Biochemist: What surface does the nanobody cover? The target is a VOC family protein from Sphingomonadales.

Target sequence: MTEADKPQFLAADHVSFTVEELEPAIAFYCDVMGASELFRMGPLDAAEMPKDDAGRDWTDTHIGVAGACITLVMLKLTDNLNLQLITYDKPHDKSTVRPRHCDAGGHHLGLKVDDVEKAARYLSAHGCEVQEIIAIDAGPLAGKKNLYIRDPFGNPIEIVD

Starting nanobody: QVQLVESGGGLVQAGGSLRLSCAASGSIANAFFIGWYRQAPGKQRELVAAIIFGSITMYADSVKGRFTLSRDNAKNTVYLQMNSLKPEDTAVYYCNVKIEGNYWGQGTQVTVSS

The two are predicted to dock like this:
């Protein structure tokens, strides 16, 4: 394998949260978190689309979820990161249990803020589950604060300064 | 509000070609679905070709290799090139574009004589 075979990964483009209800999530991120809507797509139902030669629909071939009906919104969350909110009307057999941080798939989004203590109060007042703030006393992060929250839909976010 | 106007239909002999156009009154650059449907008398409307998310093009099995869907965003126009036409392609062809709304043209008749 040579250096010519390795692609360049240029920038973070977006992260995506799957939500059960799109409009409440859009309202939270736009009205509470200061995001702005860039575009919307859907609903787009794989059952209404042609299948490939092997009989697979496009959501099966593209994302590994057969028979999906998808609606999404792209939000500008910060100057350097978009947030996609996506909901699936199909399939109907989806899990609604959010993984813990220690579980496989327990990824979180990290956001830098101006004031972690202000963010904790603000997010708690707007329907987020807010954990305890940790203030770092020593090392390369001395003087920094860290906070974990879940948005009103259960999506995990880490707030740092 | 986007208005869609189809053109290019008509009568053609089997084996012939037609190019359908669908001119939009506004921008289609942000459309997440652009498609052509057709409806023959007594049959349900069927999807013939579609572009989804601006880049994924799909064709019904009955037209693969014969029809080509394309778009010109600068002109807000969608095209369907129909080659090797067969009598069973006879139908009214409709353009459909989904953006923040779901827009349909009034249709253009294609008649393929044997």
């Amino acid at each position: 394998m040579t250096e010519a075979d390795k692609p360049q990964f240029l920038a973070a483009d977006h992260v995506s949260f799957t939500v059960e209800e799109l409009e409440p999530a859009i309202a939270f991120y736009c009205d509470v978190m200061g995001a702005s809507e860039l575009f919307r797509m859907g609903p787009l139902d794989a059952a209404e689309m042609p299948k490939d030669d092997a009989g697979r629909d496009w959501t099966d071939t593209h994302i590994g979820v057969a028979g999906a009906c998808i609606t999404l919104v792209m939000l500008k969350l910060t100057d350097n990161l978009n947030l996609q909110l996506i909901t699936y009307d199909k399939p109907h057999d989806k899990s609604t249990v959010r993984p813990r941080h220690c579980d496989a798939g327990g990824h979180h989004l990290g956001l830098k803020v101006d004031d972690v203590e202000k963010a904790a109060r603000y997010l708690s007042a707007h329907g987020c589950e807010v954990q305890e703030i940790i203030a770092i006393d020593a090392g390369p992060l001395a003087g920094k604060k860290n906070l974990y929250i879940r948005d009103p839909f259960g999506n995990p976010i880490e707030i740092v300064d | 509000q986007v208005q869609l106007v189809e053109s290019g239909g008509g009568l053609v002999q089997a084996g012939g070609s037609l190019r359908l156009s669908c001119a939009a009154s506004g921008s289609i650059a942000n459309a997440f679905f652009i498609g052509w449907y057709r409806q023959a008398p007594g049959k349900q409307r069927e999807l013939v070709a579609a572009i989804i998310f601006g880049s994924i093009t799909m064709y019904a099995d009955s037209v693969k290799g014969r029809f080509t869907l394309s778009r010109d965003n600068a002109k807000n126009t969608v095209y369907l090139q129909m080659n090797s036409l067969k009598p069973e392609d006879t139908a009214v062809y409709y353009c459909n574009v989904k953006i923040e709304g779901n827009y349909w043209g009034q249709g253009t008749q294609v008649t393929v004589s044997s």

Structural biologist: The patch in question runs from a strand, target E37 to M41, through loops and a short helical turn to D53, and takes in W58 on a nearby helix. Numbering is sequential along each chain, with no antibody scheme. All the structures and outcomes here come from computation, not experiment.

Biochemist: The starting nanobody is our parent sequence, and it has no reliable placement on the target, so none of its residues has known partners. Would K98Q, in CDR3, be expected to bind more weakly or more strongly?

Structural biologist: More weakly, most likely. Removing the charge leaves the placement unresolved, so contacts can't explain the drop.

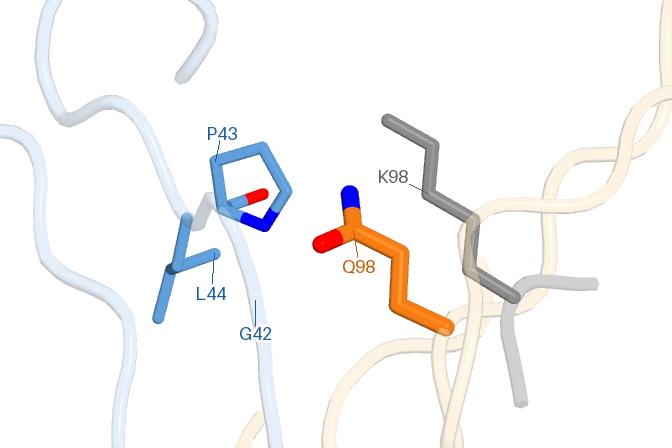
Nanobody mutation K98Q near target G42, P43 and L44, with the old side chain gray, the new one orange and target residues blue. These views use one predicted model apiece and draw its polar contacts as dashes; the text counts only contacts that most of the models share.

Biochemist: Is the Y59W candidate, with a larger ring in CDR2, a stronger or weaker binder in the predictions?

Structural biologist: Weaker. It has no dependable binding mode either, and the parent sequence stays.

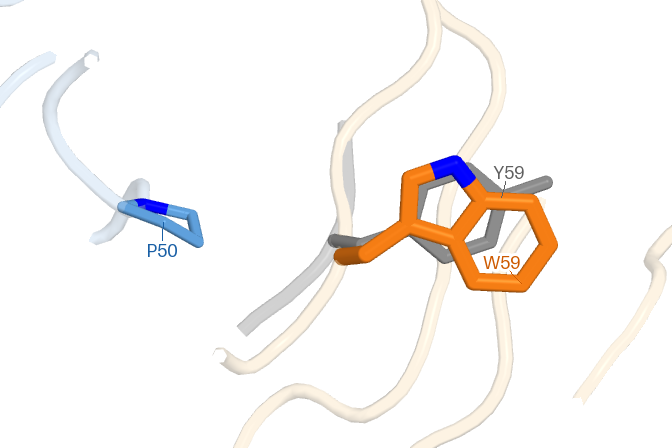
Y59W with target P50.

Biochemist: F33W enlarges a CDR1 ring, while I99G removes a CDR3 side chain. Should that candidate bind better or worse?

Structural biologist: Worse, by prediction. The docking remains uncertain, and the two effects can't be separated.

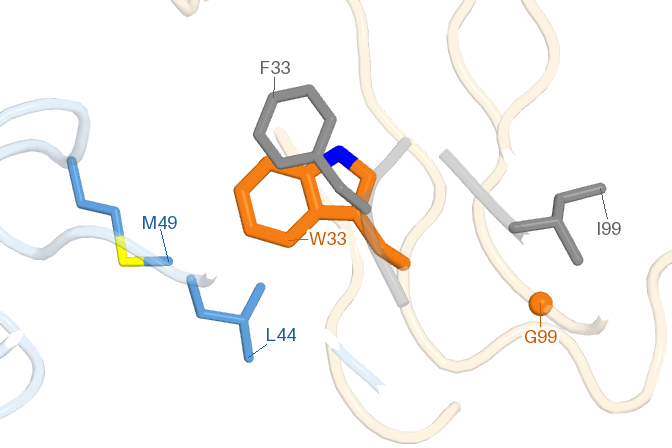
F33W and I99G with target L44 and M49.

Biochemist: Would F33I be expected to bind less well?

Structural biologist: Yes, less well. A branched aliphatic group replaces the ring, with no trustworthy interface to show why that matters.

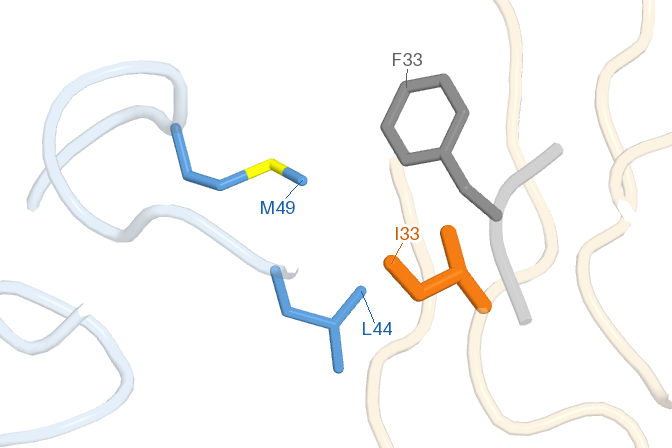
F33I with target L44 and M49.

Biochemist: Does combining I52M, T57P and Y59W, all in CDR2, sacrifice predicted binding strength?

Structural biologist: It does. Proline restricts the backbone, but with three mutations and no settled placement, I can't single it out.

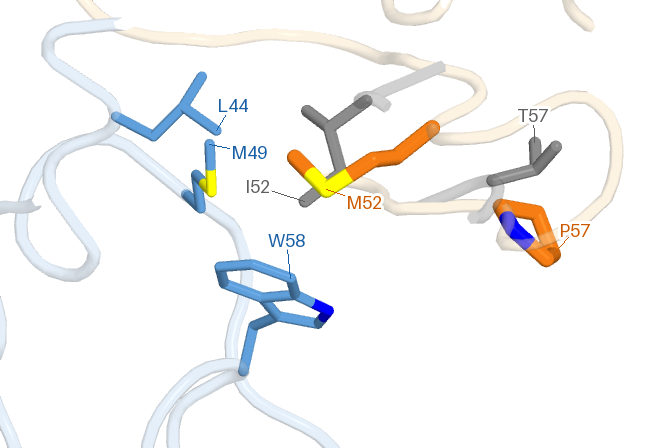
I52M and T57P with target L44, M49 and W58.

Biochemist: What verdict would you give F32Y with F53N, which makes CDR1 and CDR2 more polar?

Structural biologist: Unfavourable; predicted binding goes down. Neither new side chain finds a definite partner.

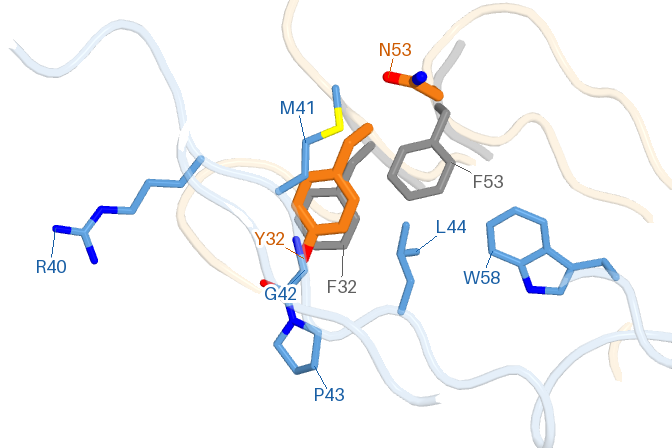
F32Y and F53N with target R40 through L44 and W58.

Biochemist: Would F33L, I52M and Y59K together bind more weakly or more strongly than the parent sequence?

Structural biologist: More weakly, the modelling suggests. Two rings go and a positive charge arrives, but the complex is too uncertain to assign a cause.

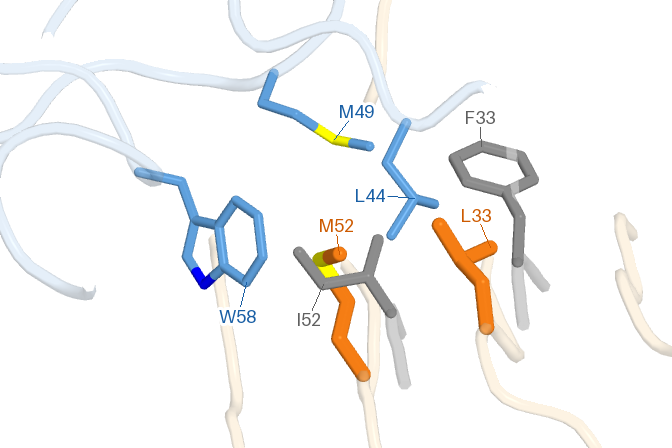
I52M and F33L with target L44, M49 and W58.

Biochemist: F32L keeps that CDR1 position hydrophobic but drops the ring. Is it a stronger or weaker binder?

Structural biologist: Weaker, as computed, again without interpretable contacts. The starting nanobody remains the parent sequence.

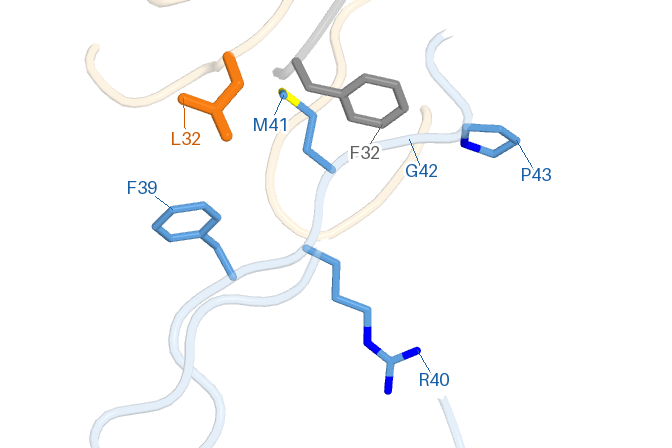
F32L with target F39 through P43.

Biochemist: Take F32Q, K98Q and I99G together, none of the old residues having an established contact. Better or worse?

Structural biologist: Far better in the prediction, and this becomes the parent sequence. A defined interface appears. Nanobody Q32 rests against target F39 and M41, and Q98 hydrogen-bonds to the backbone of target G42. Nanobody G99 makes a backbone-to-backbone hydrogen bond with target R40.

Biochemist: Which mutation is responsible?

Structural biologist: None can take the credit alone. K98Q by itself fared worse, as did I99G alongside F33W, and F32Q isn't isolated. Plausibly they cooperate: glycine lets CDR3 approach the target's strand, while the glutamines fit beside it.

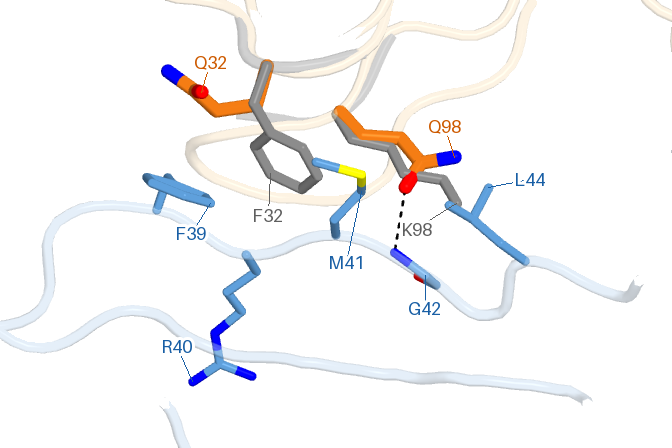
F32Q and K98Q with target F39, R40, M41, G42 and L44.

Biochemist: In this parent sequence, nanobody I52 only grazes target M41. Would I52M be expected to bind less well?

Structural biologist: No, it is predicted to bind better, and it is carried forward. M52 lies against target W58, and nanobody F33 gains contact with target M41. Methionine is longer and more flexible than isoleucine, which probably lets it reach the indole ring. Its earlier appearances came with other mutations and no defined interface, so they say little about this fit.

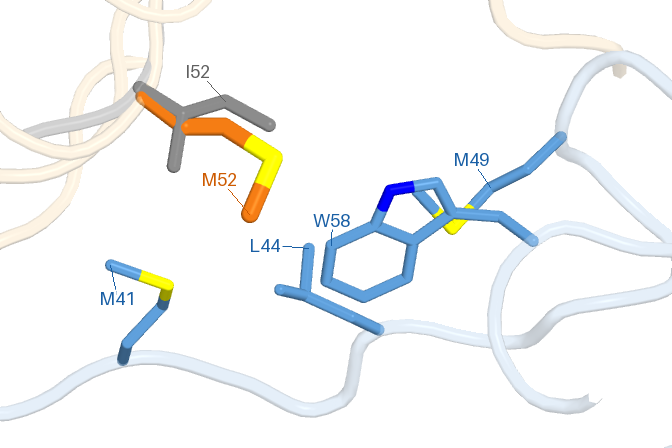
I52M with target M41, L44, M49 and W58.

Biochemist: Nanobody F33 now sits against target M41 and L44. Does F33W sacrifice binding strength?

Structural biologist: Yes, a great deal of it by prediction, and the placement becomes unreliable. The bulkier indole may fit poorly where a phenyl ring is comfortable.

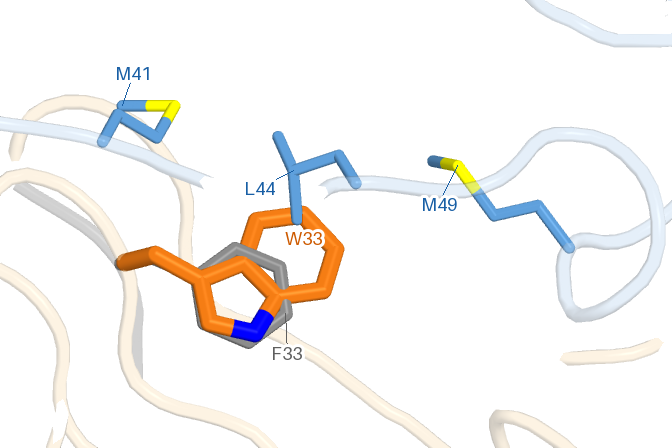
F33W with target M41, L44 and M49.

Biochemist: Nanobody M52 contacts target W58, Y59 brushes target P50, and G99 bonds to the backbone of target R40. What is your verdict on M52L, Y59A and G99Y together?

Structural biologist: Very unfavourable; computed binding falls sharply and no clear arrangement survives. Leucine may lack the reach, or tyrosine may crowd the backbone pairing, but this candidate can't distinguish those from the loss of the ring at 59.

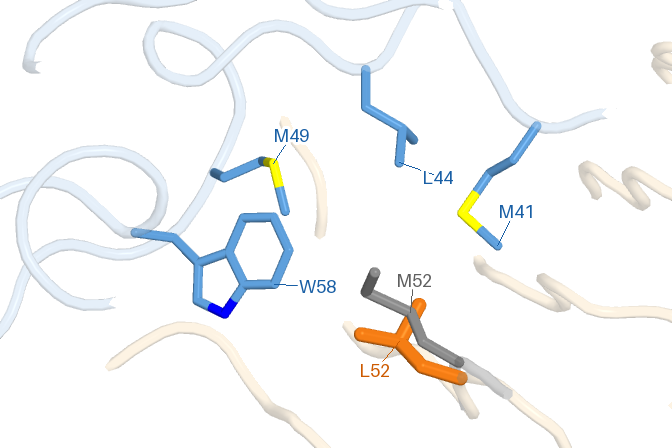
M52L with target M41, L44, M49 and W58.

Biochemist: Now pair F33W with E100R. Nanobody F33 has target M41 and L44 as partners, and E100 in CDR3 just skims target E37 and R40. Weaker or stronger?

Structural biologist: Much weaker, most likely. This candidate does keep a defined placement. W33 touches target M41, L44 and also M49, while R100 only grazes target L38. But nanobody M58 loses its contact with target M49, so the larger ring may be displacing a neighbour. The charge reversal could contribute, although F33W does badly without it.

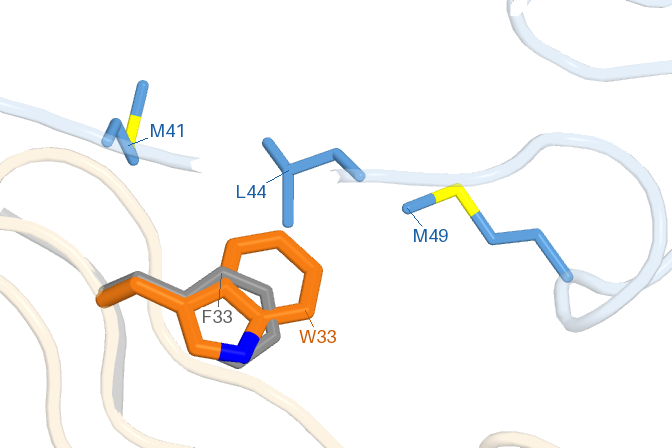
F33W with target M41, L44 and M49.

Biochemist: F33D puts a small acid where that ring meets target M41 and L44. Is it a stronger or weaker binder?

Structural biologist: Far weaker, as modelled, with no convincing complex. Burying a carboxylate against nonpolar side chains costs it its surrounding water and offers little in return. Taken with tryptophan, that suggests the site is selective about both size and polarity.

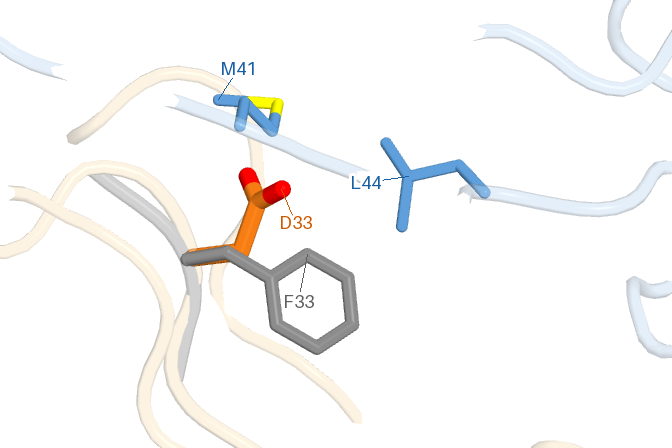
F33D with target M41 and L44.

Biochemist: Nanobody N30, in CDR1, has no consistent target contact, and Y59 lightly touches target P50. Would N30D with Y59W bind better or worse?

Structural biologist: Better, by prediction, so both enter the parent sequence. D30 still has no regular partner and W59 still only brushes target P50, so the contacts don't explain the gain. Y59W alone was unfavourable in the starting nanobody, but that is a different background, and neither mutation is isolated here.

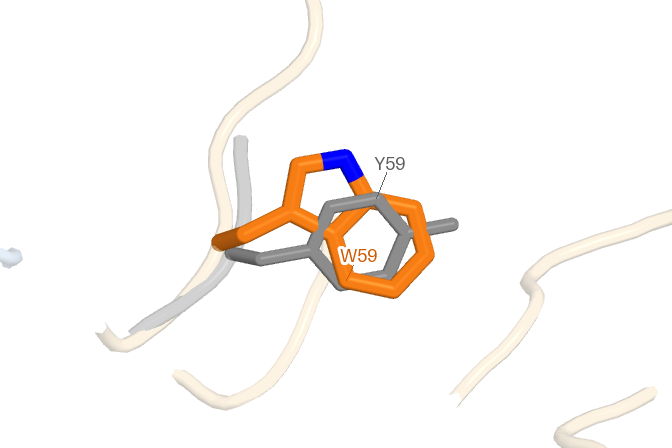
Y59W, with no target residue close enough to be drawn.

Biochemist: Nanobody Q32 leans on target F39 and M41, M52 now meets both target M41 and W58, and N102 in CDR3 hydrogen-bonds to the backbone of target G42. Would Q32W, M52W and N102L together bind less well?

Structural biologist: Yes, much less well in the prediction, and the docking turns uncertain. Two tryptophans may overcrowd the area around target M41, and leucine's side chain can't hydrogen-bond. Any of the three could be responsible.

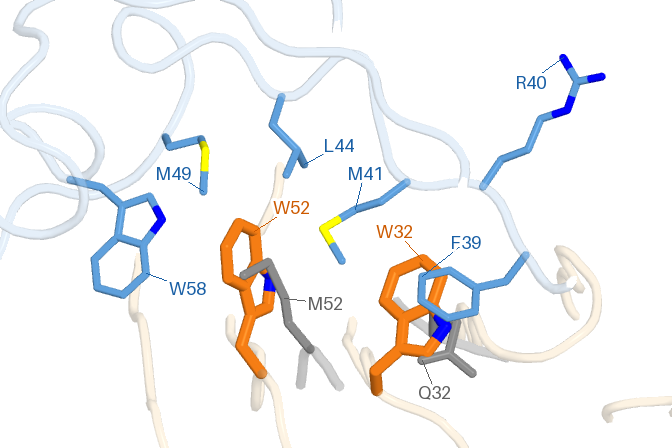
M52W and Q32W with target F39, R40, M41, L44, M49 and W58.

Biochemist: Nanobody Q98 hydrogen-bonds to the backbone of target G42. Does Q98E sacrifice binding strength?

Structural biologist: Yes, the predicted loss is large, and the defined placement goes with it. Glutamate has almost the same shape, but it is charged and lacks the amide's hydrogen-bond donor. If Q98 donates to the target's carbonyl, a carboxylate would be repelled there instead.

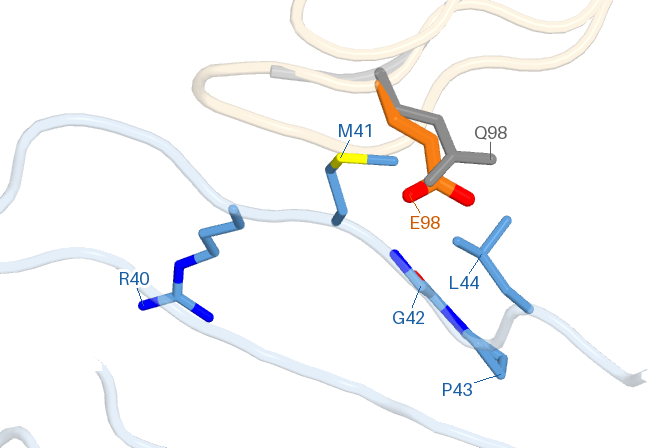
Q98E with target R40 through L44.

Biochemist: Nanobody Q98 and N102 both bond to the backbone of target G42. What verdict would you give Q98L with N102S?

Structural biologist: Strongly unfavourable; expected binding drops and no reliable interface remains. Leucine has no polar group, and serine may be too short to replace asparagine. Their shares are unknown, but the result fits a need for amides here.

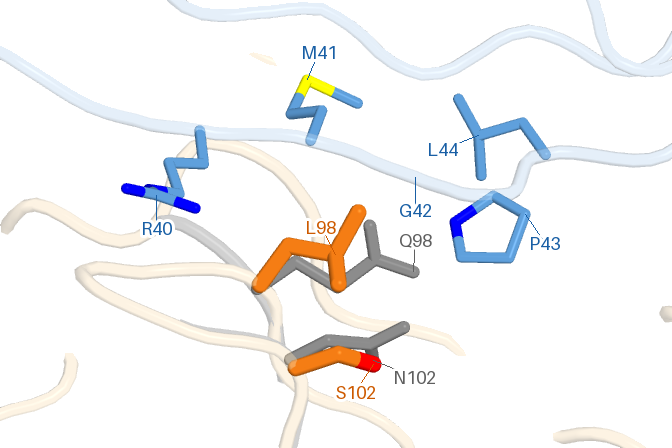
Q98L and N102S with target R40 through L44.

Biochemist: Which design comes out best overall?

Structural biologist: The one carrying N30D, F32Q, I52M, Y59W, K98Q and I99G. It is predicted to bind far better than the starting nanobody, with moderate confidence in the interface.

Final nanobody: QVQLVESGGGLVQAGGSLRLSCAASGSIADAQFIGWYRQAPGKQRELVAAIMFGSITMWADSVKGRFTLSRDNAKNTVYLQMNSLKPEDTAVYYCNVQGEGNYWGQGTQVTVSS

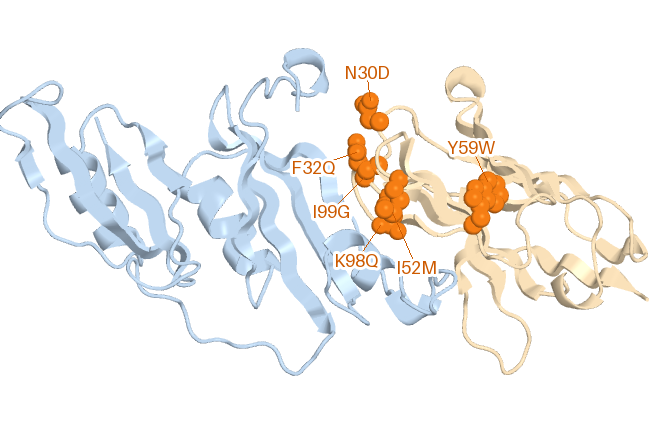
The whole final complex, with the target pale blue, the nanobody pale orange and the side chains that differ from the start as orange spheres.

Biochemist: So what does this target want from a binder?

Structural biologist: The predictions favor backbone hydrogen bonds beside a closely fitted hydrophobic patch. In CDR3, they favor glycine at 99, pairing with target R40, and neutral amides at 98 and 102, bonding to target G42.

Target M41 is the centre of the patch, touched by nanobody Q32, F33, M52 and F53. The favored set is glutamine at 32 and phenylalanine at 53 against target F39, phenylalanine at 33 against target L44, and flexible methionine at 52 reaching target W58. Nanobody M58 covers target M49, P50 and W58. D30 and W59 come with a predicted gain but no clear role.

The framework also takes part, though no candidate varies it. Nanobody Y37 lies against target E48, and R45 forms a salt bridge with that glutamate. Nanobody L47 pairs with its backbone and touches target M49 and P50. Nanobody D61 sits near target D53, a possible repulsion that remains untested.

Biochemist: And what should a design avoid?

Structural biologist: The predictions most clearly disfavor tryptophan or aspartate at nanobody position 33 and glutamate at 98. Extra bulk at 32, 52 or 99 and loss of the amide at 102 also look risky, though that evidence comes from combined mutations. Background matters too, since a mutation disfavored alone can belong to a favored combination.